Student: The target is a DUF493 domain-containing protein from Sphingobacteriaceae: MSELNNNINIEDIQDGDNNKDFYTNFREKLIAVEKFPSLYKFKFIVKADLEKIAQVKQVFTHASTKYAEKESSGGKYKSITVETFVNNADEVIDYYKEVSKIESVIML

The starting nanobody, numbered sequentially along its chain, is: QLQLVESGGGLVQAGGSMRLSCAASRNSNLFVVGWHRQAPGKQRELVAKIVFGVTLNADSVKGRFTISRDNTKNTVYLQMNSLKVEDTAVYYCAAVDEDDVEIYWGQGTQVTVSS

Predicted complex (target, then binder):
Amino acid sequence: MSELNNNINIEDIQDGDNNKDFYTNFREKLIAVEKFPSLYKFKFIVKADLEKIAQVKQVFTHASTKYAEKESSGGKYKSITVETFVNNADEVIDYYKEVSKIESVIML
Amino acid sequence: QLQLVESGGGLVQAGGSMRLSCAASRNSNLFVVGWHRQAPGKQRELVAKIVFGVTLNADSVKGRFTISRDNTKNTVYLQMNSLKVEDTAVYYCAAVDEDDVEIYWGQGTQVTVSS
Repeated sequence: MSELNNNINIEDIQDGDNNKDFYTNFREKLIAVEKFPSLYKFKFIVKADLEKIAQVKQVFTHASTKYAEKESSGGKYKSITVETFVNNADEVIDYYKEVSKIESVIML
Repeated sequence: QLQLVESGGGLVQAGGSMRLSCAASRNSNLFVVGWHRQAPGKQRELVAKIVFGVTLNADSVKGRFTISRDNTKNTVYLQMNSLKVEDTAVYYCAAVDEDDVEIYWGQGTQVTVSS
């Protein structure tokens, strides 16, 4: 299928009535699993485009931030792992919401 | 390479139920798993997904469809209840493999809901 669409839509993660329950449930899972404050690892999949990768990195300004990148075998995508200090689950969610504003971030 | 194989589709009467299965060809570290569908003449749309261990359903199927995952069988399921004629579509399984950063799609299974 040549139409690999980015069907994990930014709207699926942020604003919208159907996304309210998602973030509420995600927050509860984060609190149950993580001990905050902590170093948290985010993972994003984006098109392999240097400008888009830079836009993701611009979201994370904390001095603790470290990056790792991995290119897909076909060269179309990169995963970006961002490790940074967060105080609580709401900061994790806020980071996801900010990255979701970047047009070429791909999730299923 | 990971392969996804859907099964369980077919013909069903409106109001009926059906369960789709999506088997992964090997044990993989799947980051996101989901079901999409494409009705004739329409764009492929998300139906349901599991991300961060949390399910999300499209509004059109909320309350009727349930996605689930059995990691011991490397299988993702879509339980479809209260089926409507407008649910008629080819249903595709999709997953993102964390280890090789690739998006994988199944070949699809036809679901036809008759009135």

Tutor: All structures and binding effects here are predicted, not measured.

Student: What does the binder swap Glu98→Ala do? This CDR3 glutamate forms a salt bridge with target Lys43.

Tutor: Predicted binding is about the same, so the starting design remains the current lead. Alanine only grazes target Lys43 and Leu108 in a shifted pose, suggesting the bridge is dispensable.

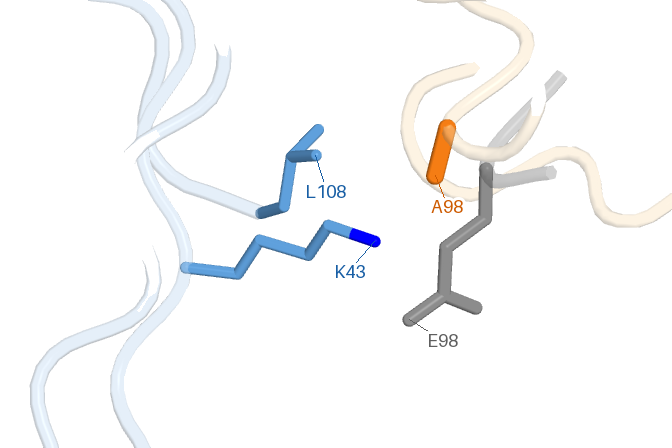
Glu98→Ala, with the old side chain gray, the new one orange, and target Lys43 and Leu108 blue. In every panel, a dashed line is a polar contact in that particular model; the discussion ignores those that don't recur across predictions.

Student: And Leu56→Val in CDR2, where leucine rests against target Phe22?

Tutor: The computed effect is neutral. The binder shifts and valine just brushes target Asp17 and Phe22, so leucine's packing probably contributes little.

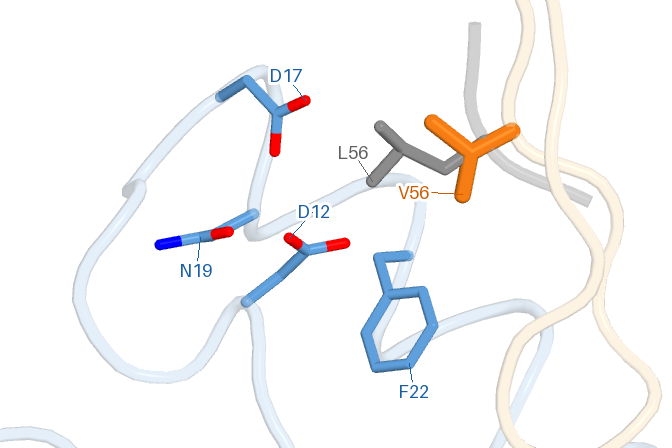
Leu56→Val near target Asp17 and Phe22.

Student: Phe52 in CDR2 meets target Phe22, Phe26 and Tyr96. What about Phe52→Leu?

Tutor: The modelled interface improves, making this the current lead. Leucine keeps those aromatic partners and adds target Met107 and Leu108. A smaller, flexible hydrophobe may let the binder settle into a closer fit.

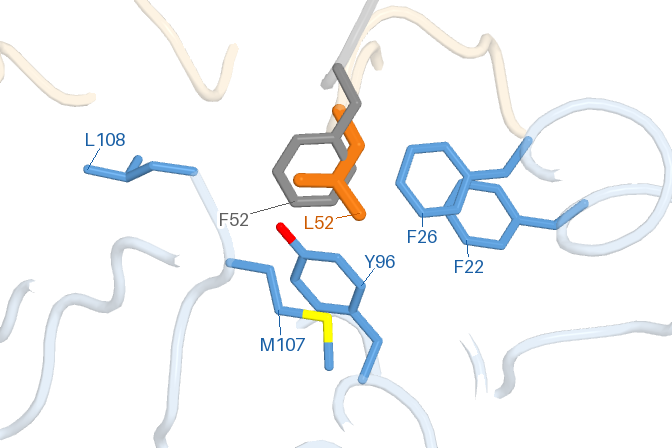
Phe52→Leu among target Phe22, Phe26, Tyr96, Met107 and Leu108.

Student: Suppose Leu52→Gln at that site accompanies Val101→Leu in CDR3, where valine contacts target Ile45, Lys70, Ser72, Tyr77, Lys78 and Ser79?

Tutor: The prediction hardly moves, and neither swap is kept. Glutamine loses target Phe22, Tyr96 and Met107 but hydrogen-bonds to Leu108's backbone. Leucine trades target Ile45, Tyr77 and Lys78 for Glu71. New polar bonding might offset lost packing.

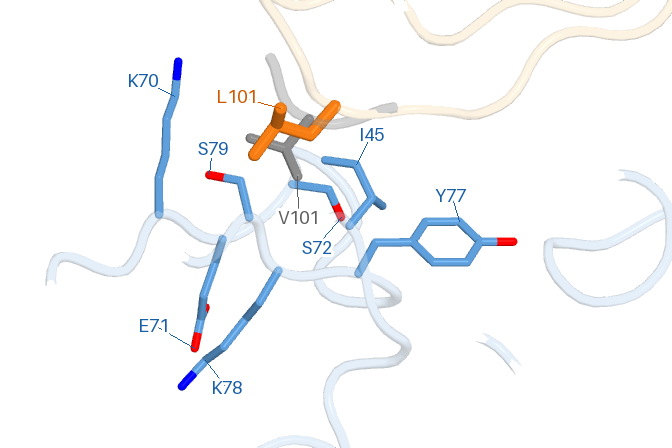
Val101→Leu near target Ile45, Glu71 and Tyr77.

Student: How about Phe31→Pro with Glu102→Ala? The CDR1 phenylalanine touches target Leu108, while the CDR3 glutamate hydrogen-bonds to target Ser72, Ser73 and Gly74.

Tutor: This pair is computed to be favorable and joins the current lead. Proline retains target Leu108, while alanine has no lasting contact. Proline may stiffen CDR1, or glutamate's bonds may not repay the cost of shedding water, but neither swap can be credited alone.

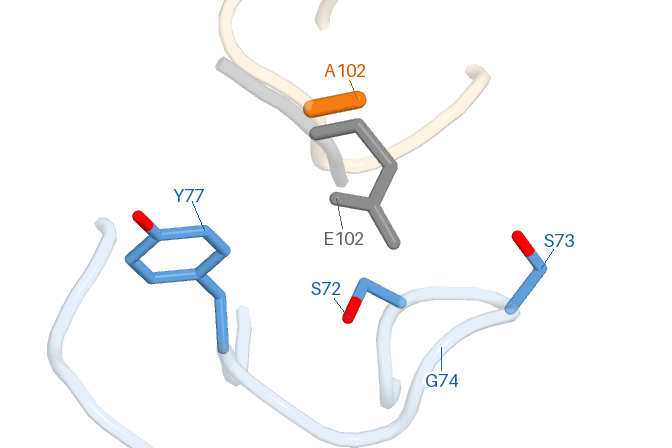
Glu102→Ala beside target Ser72, Ser73 and Gly74.

Student: Val32 in CDR1 and Val96 in CDR3 both touch target Leu108. What follows from Val32→Tyr with Val96→Met?

Tutor: They are predicted to destabilize the complex severely. The binder cannot be placed reliably, so crowding by the larger side chains is only a guess.

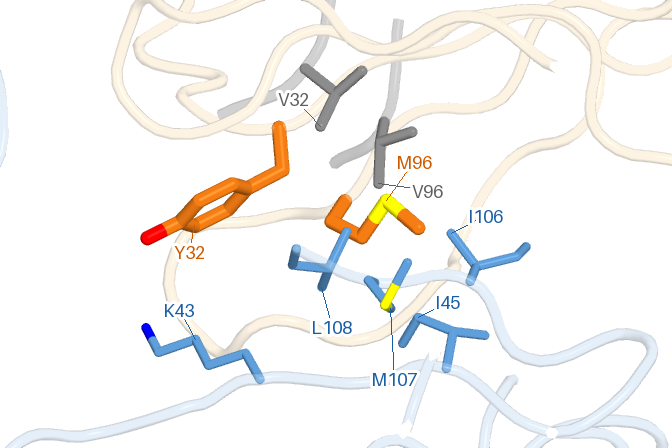
Val32→Tyr and Val96→Met near target Ile106 and Leu108.

Student: And Leu56→Ile with Ile103→Asp? The leucine contacts target Asn18 and Phe22; the CDR3 isoleucine contacts target Ile10 and Ile106.

Tutor: The modelled interface deteriorates sharply. In a shifted pose, binder Ile56 still meets target Phe22, but aspartate scarcely reaches target Ile106. Placing a charge among hydrophobic residues is the likelier cause, though this variant doesn't isolate it.

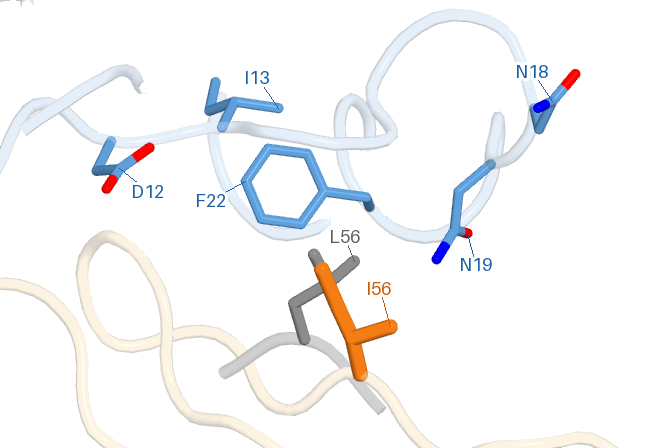
Leu56→Ile near target Asn18 and Phe22.

Student: What about Val33→Met in CDR1, where valine has no steady target partner?

Tutor: Predicted binding is essentially unchanged. Methionine finds no partner either, which probably explains why.

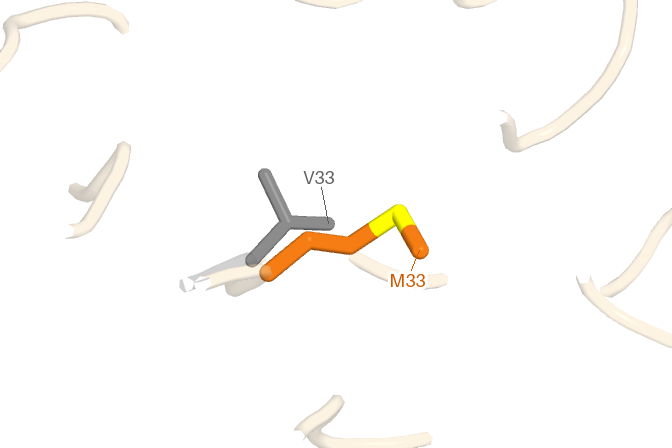
Val33→Met, with no target residue close enough to draw.

Student: Binder Val101 lies against the target strands carrying Ile45, Lys70 and Tyr77. How does Val101→Arg fare?

Tutor: The predicted effect is strongly negative, and no dependable pose emerges. A long, positive side chain plausibly fits poorly beside target Lys70 and Lys78.

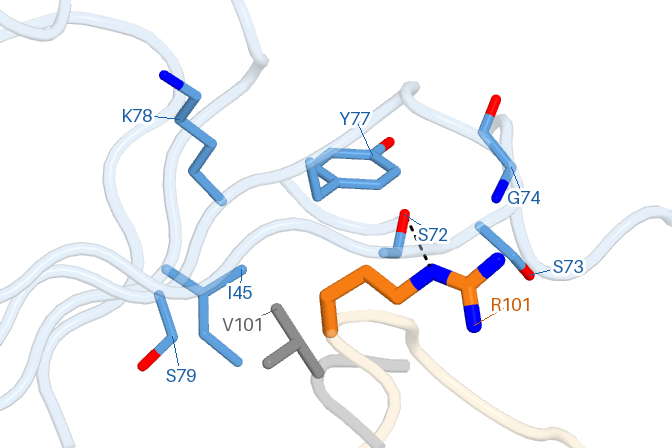
Val101→Arg near target Ile45, Tyr77 and Lys78.

Student: And Leu56→Asn, replacing the leucine against target Asn18 and Phe22?

Tutor: It is computed to be level with the current lead, which stays. Asparagine hydrogen-bonds to target Asn18, perhaps compensating for lost packing.

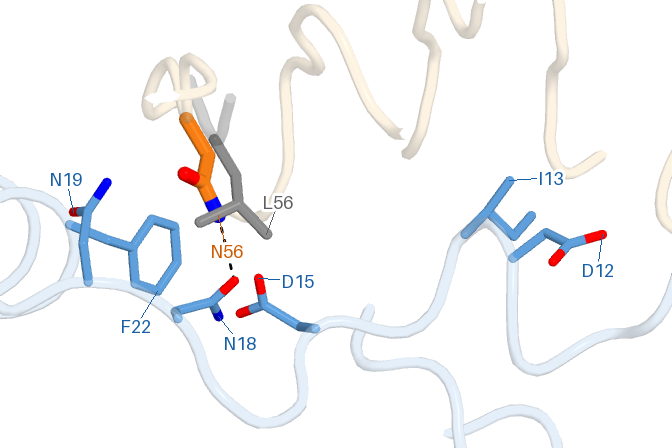
Leu56→Asn near target Asn18, Asn19 and Phe22.

Student: What does Val32→Leu do, where valine leans on target Leu108?

Tutor: It is predicted to stabilize the complex and enters the current lead. Leucine keeps that contact and reaches target Ile13, apparently filling spare hydrophobic space. Elsewhere, binder Leu46 meets target Asp15, and binder Lys49 gains a hydrogen bond to that residue's backbone and a salt bridge with target Asp17.

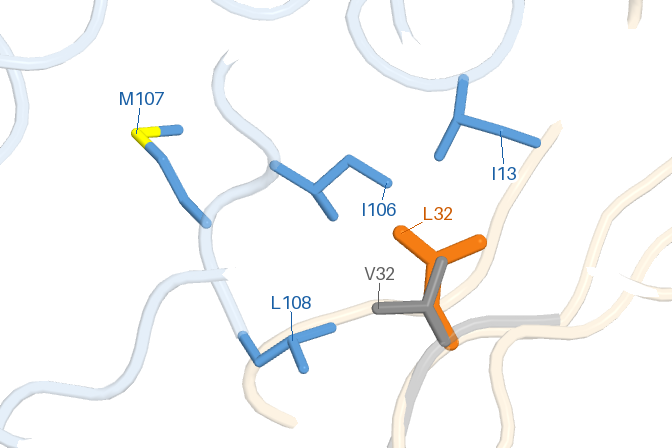
Val32→Leu near target Ile13 and Leu108.

Student: Asp100 in CDR3 skims target Ser72 and Ser73. What about Asp100→Lys?

Tutor: The predicted effect is negligible, so aspartate stays. Lysine skims the same serines, suggesting charge matters little here.

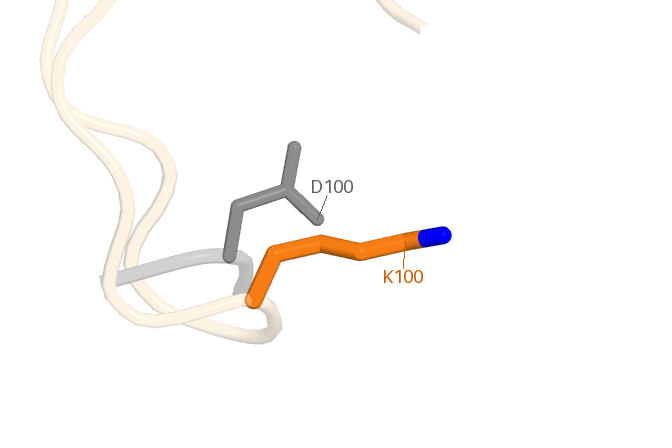
Asp100→Lys, with no target residue near enough to show.

Student: And Val101→Leu with Ile103→Leu? Valine occupies its site by target Ile45, Lys70 and Tyr77; isoleucine now contacts target Ile10, Ile13, Tyr77 and Ile106.

Tutor: This variant is computed to be highly unfavorable. Neither leucine holds target Tyr77, and their packing against target Lys70 and Ile106 also goes. Both remain hydrophobic, so shape is the likely problem.

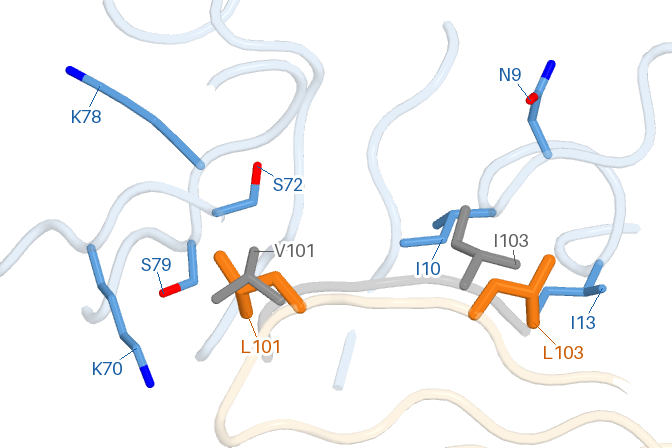
Val101→Leu and Ile103→Leu near target Ile10, Ile13, Ser72 and Ser79.

Student: What does Val101→Leu do alone, at that same site?

Tutor: The modelled interface deteriorates greatly. Leucine loses target Tyr77 and Lys78, and binder Lys49 loses its bonds to target Asp15 and Asp17. Valine's compact branching seems to fit better. Leucine is tolerated alongside Leu52→Gln in the earlier variant, however, so the penalty may depend on the surrounding sequence.

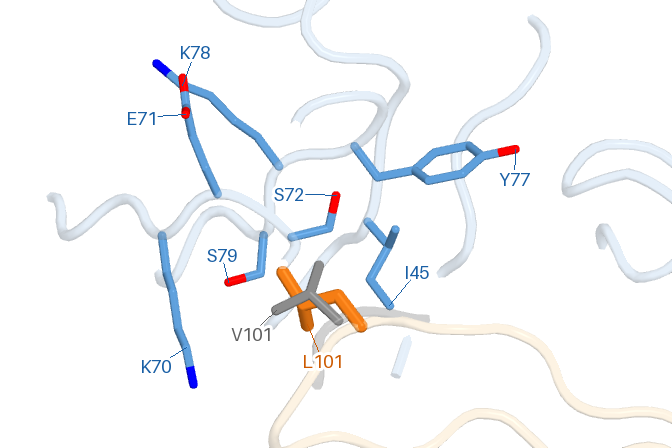
Val101→Leu near target Ile45, Tyr77 and Lys78.

Student: How about Leu52→Ile with Gly53→Asp in CDR2? Leucine contacts target Phe22, Phe26, Tyr96 and Leu108, while glycine brushes target Lys29.

Tutor: Together they are predicted to destabilize the complex substantially. Aspartate lies against target Lys29, but isoleucine retains only target Leu108. Leaving the aromatic cluster could be responsible, as could losing glycine's flexibility.

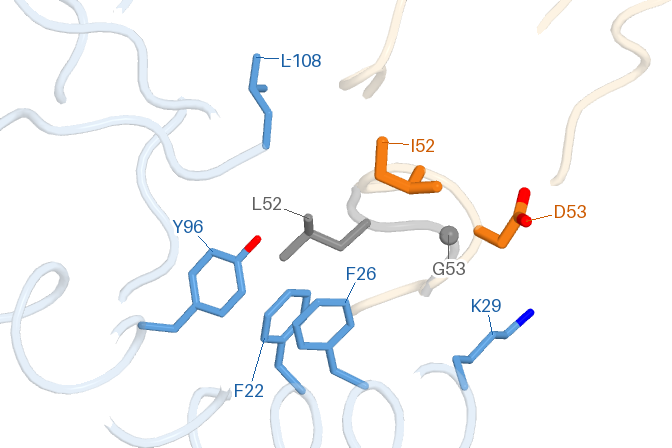
Leu52→Ile and Gly53→Asp near target Phe22, Phe26, Lys29 and Leu108.

Student: And Ser28→Thr with Ile103→Arg? The CDR1 serine has no regular contact; the isoleucine sits among target Ile10, Ile13, Tyr77 and Ile106.

Tutor: Here the predicted effect is very negative. The pose moves, threonine still has no partner, and arginine leaves that patch for target Ile8. Lost hydrophobic packing is the probable cause, though the swaps aren't separated.

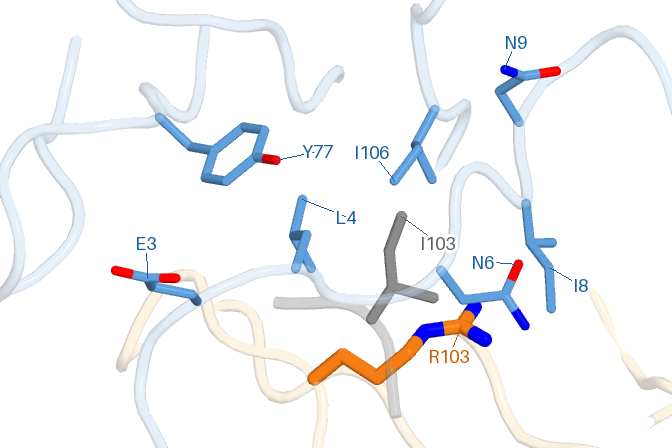
Ile103→Arg near target Ile8, Tyr77 and Ile106.

Student: Val54 in CDR2 touches target Phe22, Asn25, Phe26 and Lys29. What does Val54→Ser do?

Tutor: Computed binding holds steady, and valine is retained. Serine keeps only target Phe22, so the local contacts don't explain this tolerance.

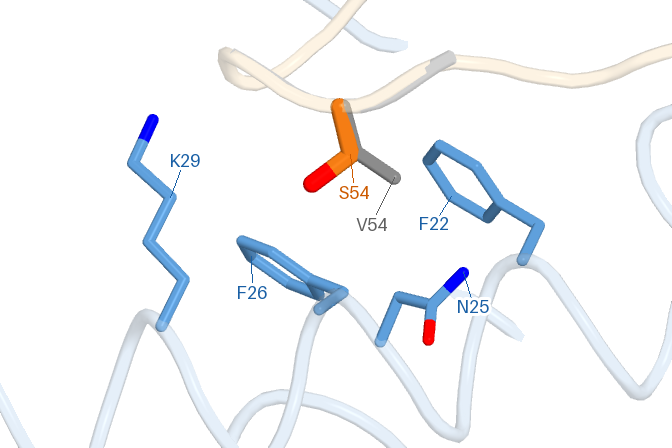
Val54→Ser near target Phe22, Asn25, Phe26 and Lys29.

Student: And Pro31→Ser, where proline rests on target Leu108?

Tutor: That is computed to be unfavorable. Serine keeps the contact, but the binder shifts and loses interactions with target Ile13 and Asp15. Proline's rigidity may help position CDR1.

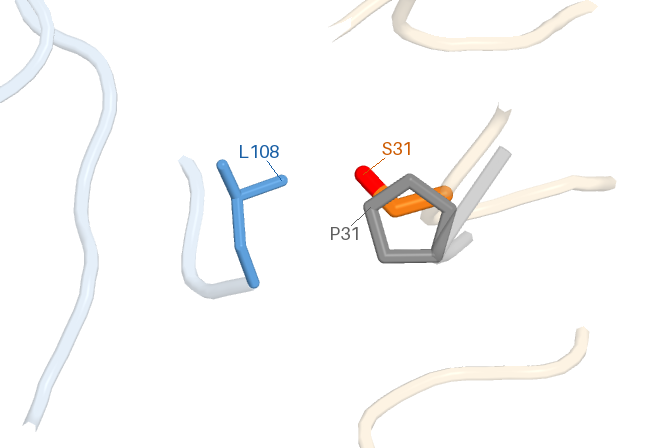
Pro31→Ser beside target Leu108.

Student: Which design comes out best overall?

Tutor: The one carrying Phe31→Pro, Val32→Leu, Phe52→Leu and Glu102→Ala, predicted to bind far better than the start: QLQLVESGGGLVQAGGSMRLSCAASRNSNLPLVGWHRQAPGKQRELVAKIVLGVTLNADSVKGRFTISRDNTKNTVYLQMNSLKVEDTAVYYCAAVDEDDVAIYWGQGTQVTVSS

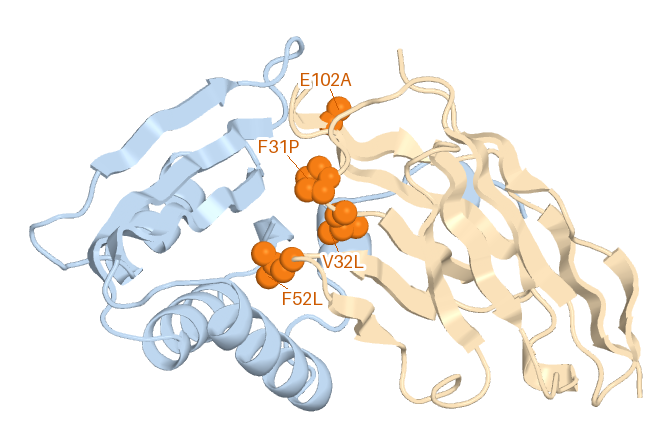
The final complex, with the target pale blue, the binder pale orange and changed side chains as orange spheres.

Student: What does this target want from a binder?

Tutor: The predictions favor hydrophobic side chains of closely matched shape. Binder Leu52 suits target Phe22, Phe26 and Tyr96, while binder Leu32 spans target Ile13 and Leu108, probably helped by a rigid proline just before it. In CDR3, compact Val101 fits by target Ile45 and Tyr77, and binder Ile103 covers target Ile10, Ile13 and Ile106. Binder Lys49 adds a positive charge opposite target Asp17.

Binder positions 33, 54, 56, 98 and 100 tolerate the single swaps tried. The predictions argue against arginine or leucine at 101 in this design. Less directly, through paired swaps, they also disfavor charge at 103, tyrosine at 32 with methionine at 96, and isoleucine at 52 with aspartate at 53.